# Reshaping a nanobody against isoprenyl transferase

The target is a bacterial isoprenyl transferase: MKKYPSHIAIIMDGNGRWAKLRNKPRIFGHKRGVERVRDIVKYCRNSSYINFLTLYTFSSENWMRPKLEINALMKLIKTTIIEQIDDLVSNGIQIRIIGDIESLPKFVHEKLVEAMELTKNNDKLVVNLAINYGARNEIINAVKIISKKIKNNEISIDDISEGLFNDNLYTSYSPYPDLLIRTGGESRLSNFLLWQLAYSEIIVNEKFWPEYKVEDLKLDINKFSIKERRFGKTSEQINY

The starting nanobody, numbered sequentially along its chain, is: EVQLVESGGGLVQAGGSLRLSCVASGIIFDKNELAWYRQPPGNERDWVATIFGRFTSYADSVKGRFTVSRDNAKNTLYLQMNSLEPEDTATYYCWDSNRRIWGQGTLVTVSS

A model of the two together, with the target as the first chain:
């Protein structure tokens, strides 16, 4: 019996490159990528072991892209939420947003808040959407929050622990990811979940996100399960 | 220092039930991810079940027969095992993913 991951995190890279190879605008790749997200979410929801899925949807560094692309991405996010919300509710999917959503355009921010509220009591699968997210900024914000509590005598320096720090992150209501998958062939974290990934298995997949199918996810989960068995043998030696 | 101590193992006939407990010597926070593993004789440790808050997951071989639960006020993780089969014979361990510590184990033997 192999261990399966309960929390999968994905860097969904390659939408733009996939579209460029087809002589299409980058937004064409992003729209195809939304269909892939739907397929992956459905599989995870129907699994007996996946409870959390975290998707790198829009990094805080994406603001440096052309304004037309940013506006199209924001419209795509809004439209996707509107189109999917009834299915998310009926299928028991809880939406959480991690990132600085307060600085998003109002029309997107309002729909994200609505989606979280409508799904808050769902318990079949938690989907964390990382939107306007950067791990370095998240860490700095946690330090500022903790420092203010110390300044106000709410806690002491001796209260600082991994647990206290984790409680001040966007992801405090999810366990740490077991498995990180990055599509698109690049082998870097791109400012994603720097604190949370400390013990995660990392798999780089060469396929662009629009080509990453459920069968590919099953293969990557199997790679995770095989590696966890080998670590179990090493754990036997540590127990003495 | 936190230690995990399993109990409730023993000999049971096929079709029977057992309830395992895992008591932590320190405080278990609501955000701890806890799990049960089992090691059949002569084999490697296999994952059985995981719990985080109200979320649970199970290995296919035990789904529908085993139920994991927790009582944070008692610092205790439970595994309810029903419809036991001889293949369930193993030493059962609890695991705290956050602290990365194992318990000592409790032996379950299921006889024909």
């Amino acid at each position: 019996m192999k261990k399966y991951p309960s929390h999968i995190a994905i860097i969904m890279d390659g939408n733009g490159r996939w579209a460029k190879l087809r002589n299409k605008p980058r937004i064409f790749g992003h729209k195809r990528g939304v269909e892939r997200v739907r397929d992956i979410v459905k599989y995870c929801r129907n699994s007996s072991y996946i409870n959390f899925l975290t998707l790198y949807t829009f990094s805080s560094e994406n603001w440096m892209r052309p304004k037309l692309e940013i506006n199209a991405l924001m419209k795509l996010i809004k439209t996707t939420i509107i189109e999917q919300i009834d299915d998310l509710v009926s299928n028991g999917i809880q939406i959480r947003i991690i990132g600085d959503i307060e600085s998003l355009p109002k029309f997107v921010h309002e729909k994200l808040v609505e989606a979280m509220e409508l799904t808050k009591n769902n318990d079949k699968l938690v989907v964390n959407l990382a939107i306007n997210y950067g791990a370095r900024n998240e860490i700095i914000n946690a330090v500022k929050i903790i420092s203010k509590k110390i300044k106000n005598n709410e806690i002491s320096i001796d209260d600082i622990s991994e647990g206290l720090f984790n409680d001040n992150l966007y992801t405090s209501y999810s366990p740490y990811p077991d498995l990180l998958i990055r599509t698109g062939g690049e082998s870097r974290l791109s400012n994603f979940l720097l604190w949370q990934l400390a013990y995660s298995e990392i798999i780089v997949n060469e396929k662009f996100w629009p080509e990453y199918k459920v069968e590919d996810l099953k293969l990557d989960i199997n790679k995770f399960s095989i590696k966890e068995r080998r670590f179990g043998k090493t754990s036997e030696q540590i127990n003495y | 220092e936190v230690q995990l101590v399993e109990s409730g193992g023993g000999l049971v006939q096929a079709g029977g039930s057992l309830r395992l407990s895992c008591v932590a010597s320190g405080i278990i926070f609501d955000k701890n991810e806890l799990a049960w593993y089992r090691q059949p004789p002569g084999n490697e440790r296999d994952w059985v079940a995981t719990i985080f808050g109200r979320f649970t997951s199970y290995a296919d071989s035990v789904k529908g027969r085993f139920t994991v639960s927790r009582d944070n006020a008692k610092n205790t993780l439970y595994l309810q095992m029903n419809s036991l089969e001889p293949e369930d014979t193993a030493t059962y361990y609890c695991w705290d993913s956050n602290r990365r510590i194992w318990g000592q184990g409790t032996l379950v033997t299921v006889s024909s």

Every structure and every effect on binding described here is computed, not measured.

## CDR1 and CDR2

Q: The first mutant has K to H at position 31, R to S at 54 and T to K at 56. Binder K31 forms a salt bridge with target D167, R54 hydrogen-bonds to the target's N122 backbone, and T56 grazes its N51. Is the predicted effect affinity-enhancing, affinity-reducing or neutral?

A: Affinity-reducing, in the model. The binder shifts and loses both polar links, which probably accounts for the drop. The starting design remains our template.

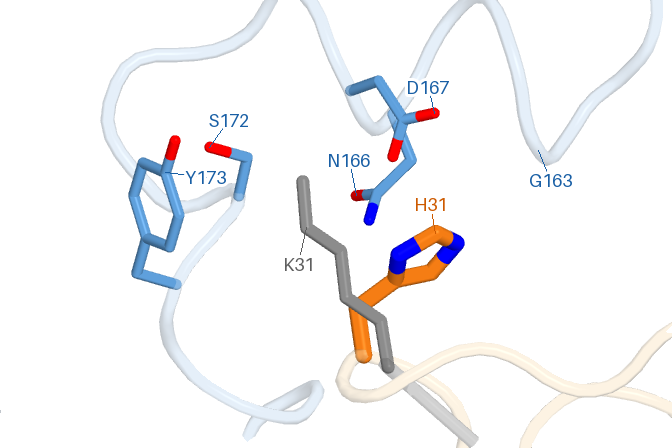
K to H at position 31 near target D167 and S172, with the old side chain gray, the new orange and target residues blue. These views use one predicted model apiece and draw its polar contacts as dashes; the text follows the consensus of the predictions, so the two can differ.

Q: Binder G53 has no stable contact. Is predicted binding gained or reduced with G to R at position 53?

A: Gained. R53 hydrogen-bonds to the target's S172 backbone and rests against Y173. Its long side chain apparently reaches surface that glycine cannot, outweighing a lost salt bridge between binder E44 and target K233. R53 joins the template.

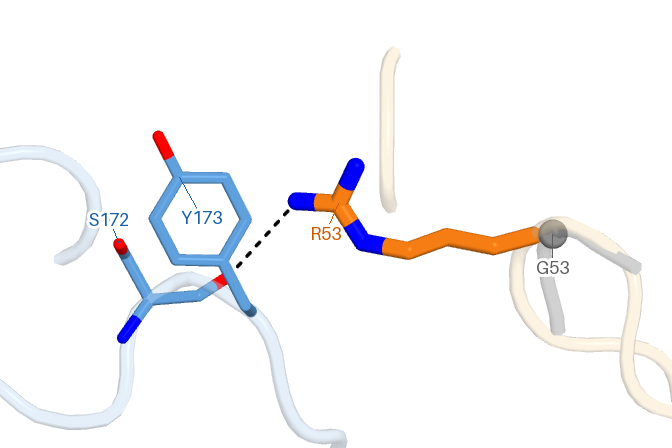
G to R at position 53, with target S172 and Y173.

Q: Binder S57 lies against target Y49. Does S to N at position 57 weaken or strengthen binding?

A: It strengthens predicted binding. N57 keeps that contact and hydrogen-bonds to target N51, plausibly because an amide reaches farther than serine's hydroxyl. The binder repositions, and R53 also bonds to the target's Y173 backbone. N57 is carried forward.

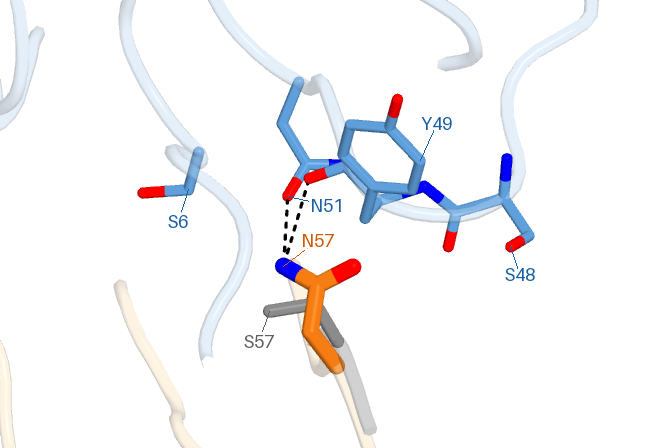
S to N at position 57, with target Y49 and N51.

## CDR2 and the patch around target F52

Q: Binder F52 nestles against target F52 and Y173 through P175, while K31 pairs with target D167 and N57 bonds to target N51. Are K to V at position 31, F to N at 52 and N to F at 57 expected to increase affinity?

A: No; a large decrease is expected, and no reliable complex emerges. Removing a charge, a ring and an amide together may cost too many contacts.

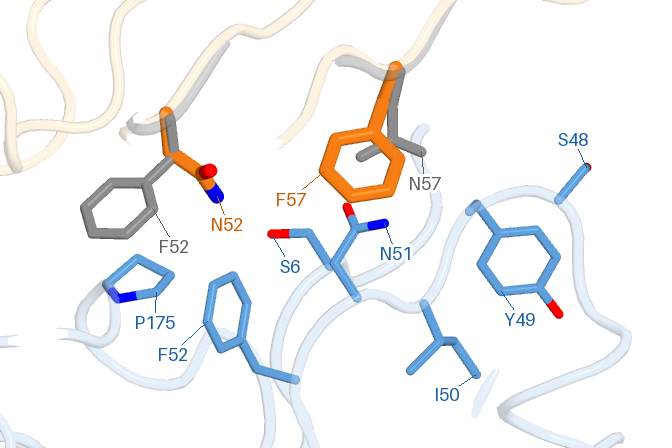
N to F at position 57 and F to N at 52, overlaid on the template's pose near target N51 and F52.

Q: Binder R100, in CDR3, leans on target Y199. With F to Y at position 52, N to I at 57 and R to H at 100, does the mutant bind less or more avidly than the template?

A: Far less avidly, by prediction, and its placement is uncertain. Isoleucine cannot keep the hydrogen bond to target N51, though any of the three substitutions could be responsible.

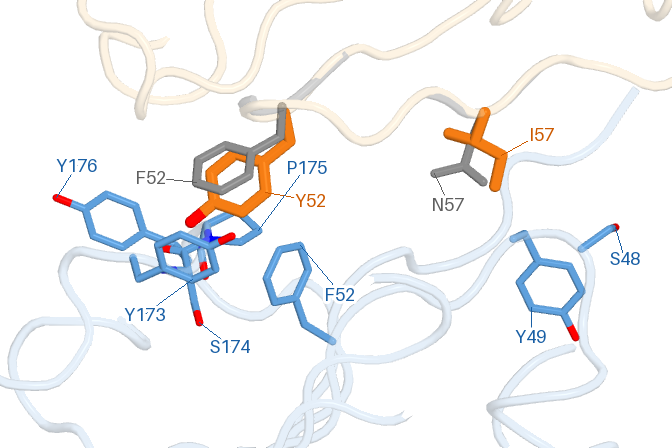
F to Y at position 52 and N to I at 57, overlaid on the template's pose near target Y49 and P175.

Q: Binder F55 covers target N51, F52 and D123, adjoining the patch under binder F52. How would you classify F to V at position 52, F to V at 55 and R to L at 100?

A: Strongly affinity-reducing in the model, with no dependable binding mode. Shrinking two rings at once may leave too little packing.

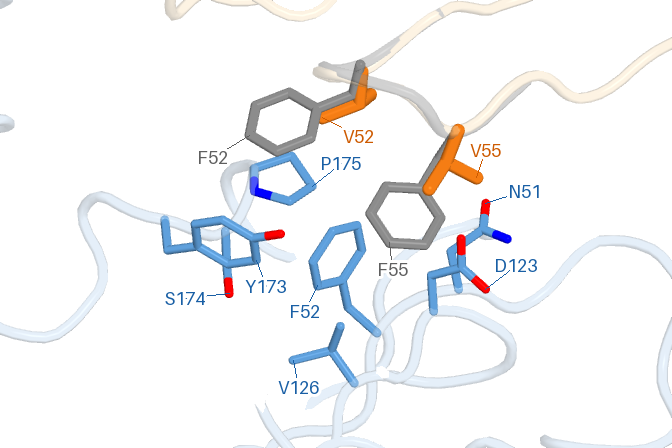
F to V at positions 52 and 55, overlaid on the template's pose near target F52, D123 and P175.

Q: Binder R54 now only brushes target D123 and Y173. Is binding gained or reduced with R to L at position 54?

A: Predicted binding is greatly reduced. L54 finds no lasting partner, and binder D60 leaves target M1. These small contact changes do not explain so large a loss.

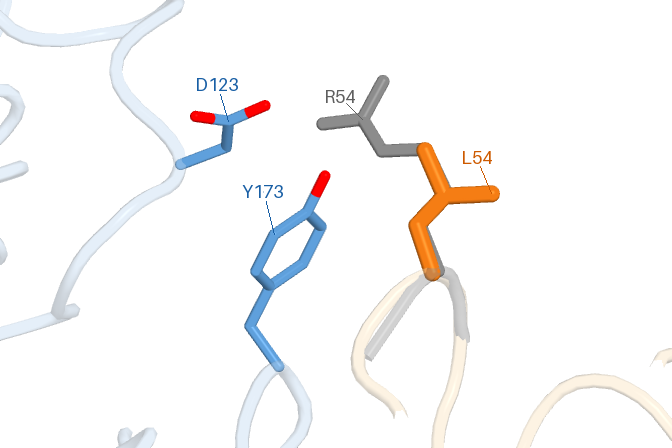
R to L at position 54, with target D123 and Y173.

Q: Return to binder F52, N57 and R100, which touch target P175, N51 and Y199 respectively. Do F to Y at position 52, N to Q at 57 and R to I at 100 weaken or strengthen binding?

A: They weaken predicted binding sharply, leaving no credible pose. An added hydroxyl or a longer amide might fit poorly, but neither can be separated from the loss of arginine.

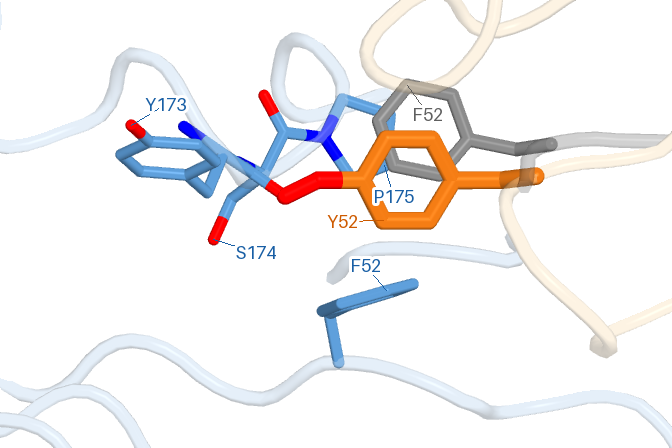
F to Y at position 52, with target F52, Y173 and P175.

## The surface from target D178 to D123

Q: Binder E33 hydrogen-bonds to target S6 and touches P175, close to the like-charged D178. Is E to D at position 33 expected to increase affinity?

A: No; a large decrease is expected. D33 stays beside target P175 and D178 but loses the S6 bond, and binder R53 loses its bond to target Y173. The shorter acid seems to keep the repulsion while giving up the compensation.

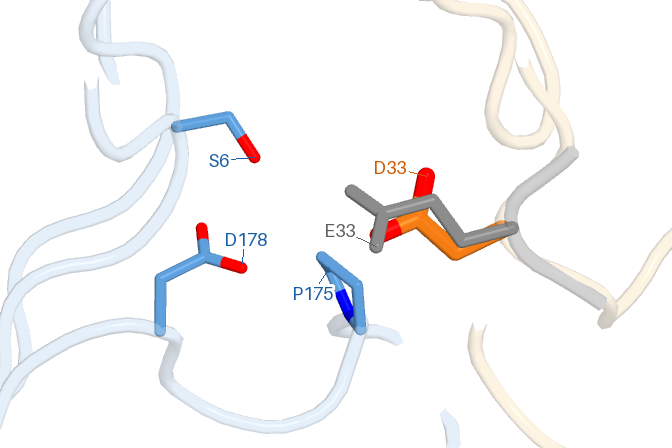
E to D at position 33, with target S6, P175 and D178.

Q: Take K to N at position 31, E to I at 33 and F to R at 55, replacing partners of target D167, S6 and F52 respectively. Does this mutant bind less or more avidly?

A: Much less avidly, the model predicts, and it cannot place the binder reliably. Losing the salt bridge and aromatic packing may overwhelm any relief from removing the acid.

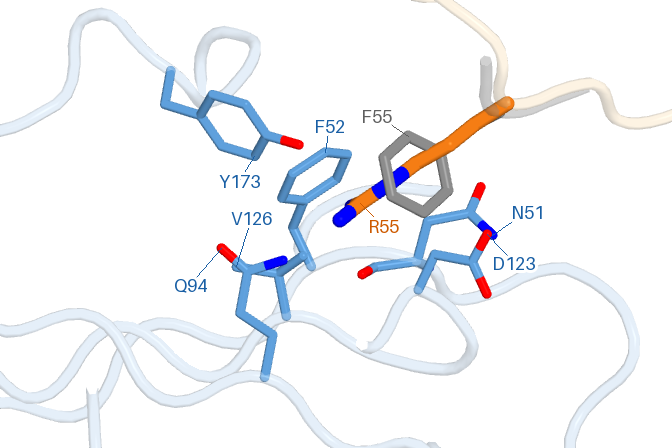
F to R at position 55, overlaid on the template's pose near target N51, F52 and D123.

Q: Binder R53 bonds to the target backbone at S172 and Y173, N57 bonds to target N51, and N98 skims target Y176. How would you classify R to D at position 53, N to S at 57 and N to D at 98?

A: As strongly affinity-reducing, by prediction, with no trustworthy pose. Both earlier gains are removed, and extra acids may suit a surface bearing D167 and D178 poorly.

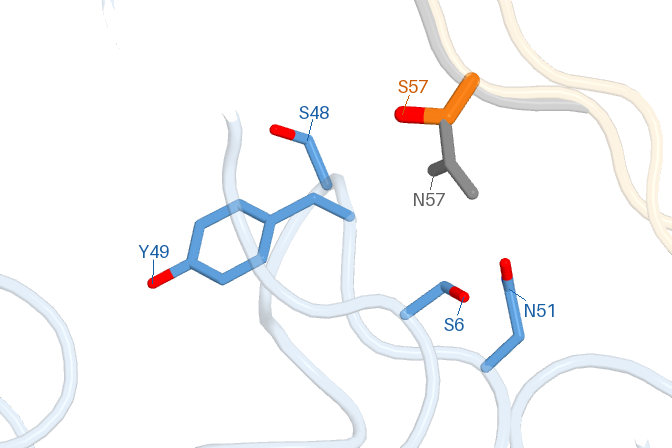
N to S at position 57, overlaid on the template's pose near target Y49 and N51.

Q: Binder E33 still sits near target D178, F52 covers target Y173 through P175, and R54 grazes target D123. Is binding gained or reduced with E to M at position 33, F to V at 52 and R to Y at 54?

A: A gain is predicted. M33 fits against target S6, P175 and D178, presumably easing repulsion, and V52 retains target F52 and P175. Y54 lies on target D123 and hydrogen-bonds to Q94 and the N122 backbone. The binder shifts, rearranging its framework contacts with the target's N-terminus. No single substitution can claim the credit; all three enter the template.

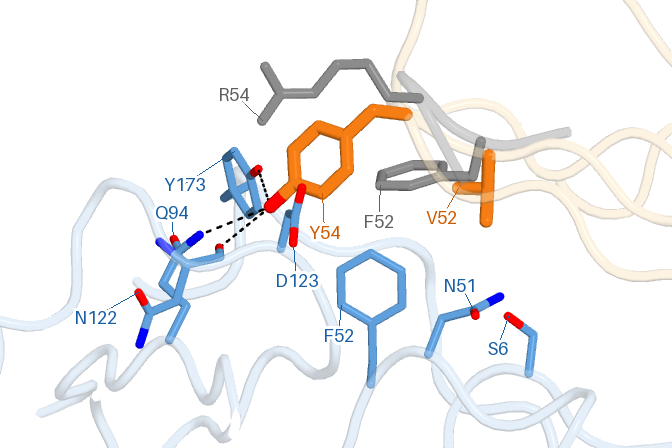
F to V at position 52 and R to Y at 54, with target F52, Q94 and N122.

## CDR1 at target D167

Q: Binder K31 keeps its salt bridge to target D167. Does K to I at position 31 weaken or strengthen binding?

A: It greatly weakens modelled binding, and no convincing complex remains. Isoleucine cannot pair with an acid, so this lone substitution suggests that the bridge is an anchor.

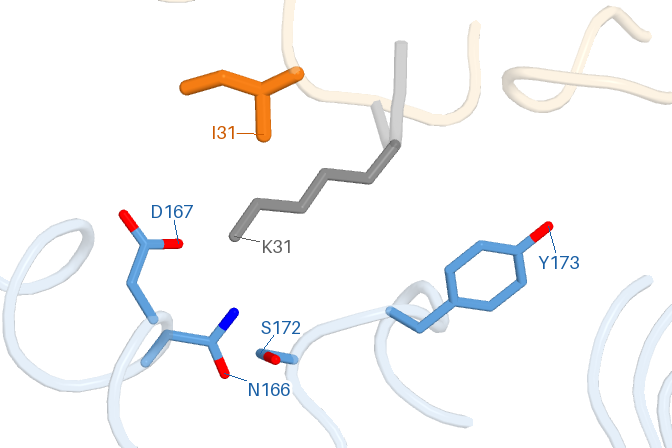
K to I at position 31, overlaid on the template's pose near target N166 and D167.

## The CDR2 rings beside target D123

Q: Binder Y54 bonds to target Q94 and N122, Y58 brushes target S48, and R100 meets target Y199. Are Y to L at positions 54 and 58 and R to L at 100 expected to increase affinity?

A: No; a steep decrease is expected, with the pose unresolved. Leucine's inability to make the hydrogen bonds of Y54 may contribute.

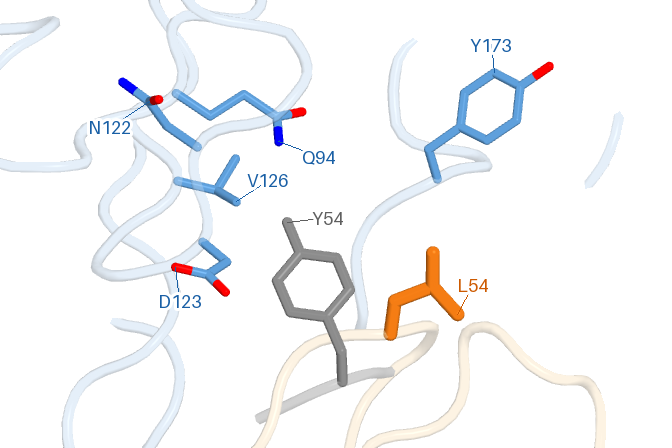
Y to L at position 54, with target Q94, N122 and D123.

Q: With only Y to W at position 54, replacing that same partner of target Q94 and N122, does the mutant bind less or more avidly?

A: Far less avidly, in the model. W54 contacts target D123 and Y173 and bonds to the D123 backbone, but both of tyrosine's hydrogen bonds vanish and the binder moves. Placing a polar group precisely seems to matter more than ring size.

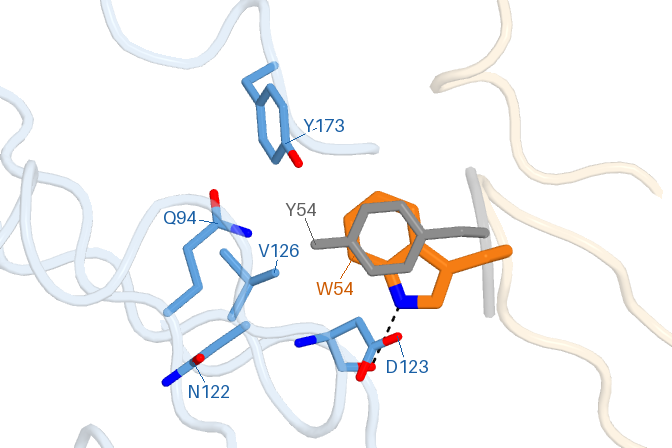
Y to W at position 54, with target Q94, D123 and Y173.

Q: Binder F55 now spans target N51, F52 and D123 through V126. Is F to L at position 55 affinity-enhancing, affinity-reducing or neutral?

A: It is predicted to reduce affinity severely, with no reliable placement. Leucine is also hydrophobic but probably cannot cover this patch as a broad, flat ring does.

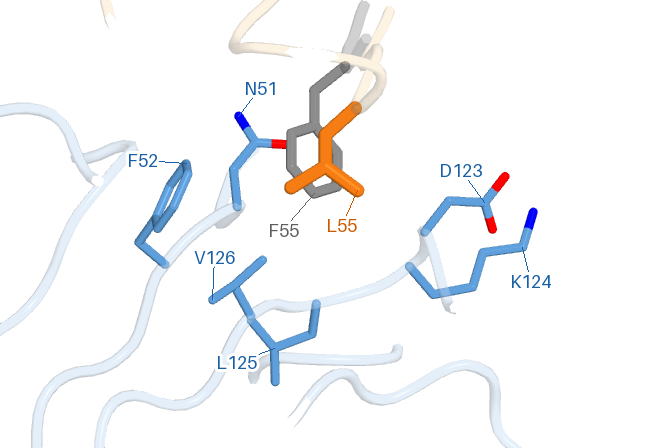
F to L at position 55, with target N51, F52 and D123 through V126.

## The whole interface

The best design combines G to R at position 53, S to N at 57, E to M at 33, F to V at 52 and R to Y at 54. It is confidently placed and predicted to bind far better than the start: EVQLVESGGGLVQAGGSLRLSCVASGIIFDKNMLAWYRQPPGNERDWVATIVRYFTNYADSVKGRFTVSRDNAKNTLYLQMNSLEPEDTATYYCWDSNRRIWGQGTLVTVSS

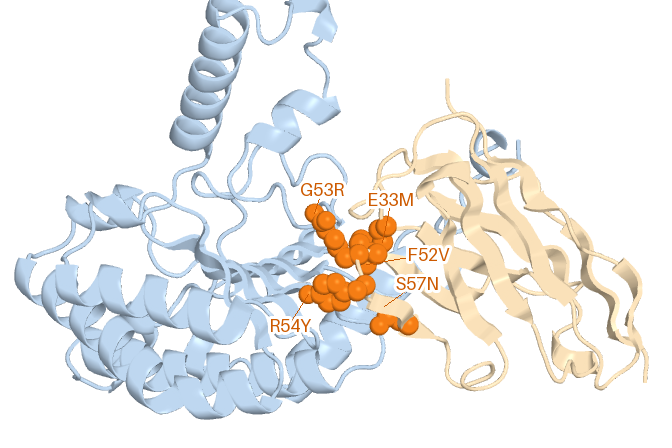
The final complex, with the target pale blue, the binder pale orange and side chains that differ from the start as orange spheres.

The predictions favor a binder with a positive charge at 31 facing target D167, an arginine at 53 reaching the target backbone around Y173, a phenyl ring at 55 and a short amide at 57 for target N51. They also favor, as a set, uncharged methionine at 33, compact hydrophobic valine at 52 and hydrogen-bonding tyrosine at 54. They argue against aspartate at 33, isoleucine at 31, leucine or tryptophan at 54, and leucine at 55. Keeping binder R100 is prudent, although it is never tested alone.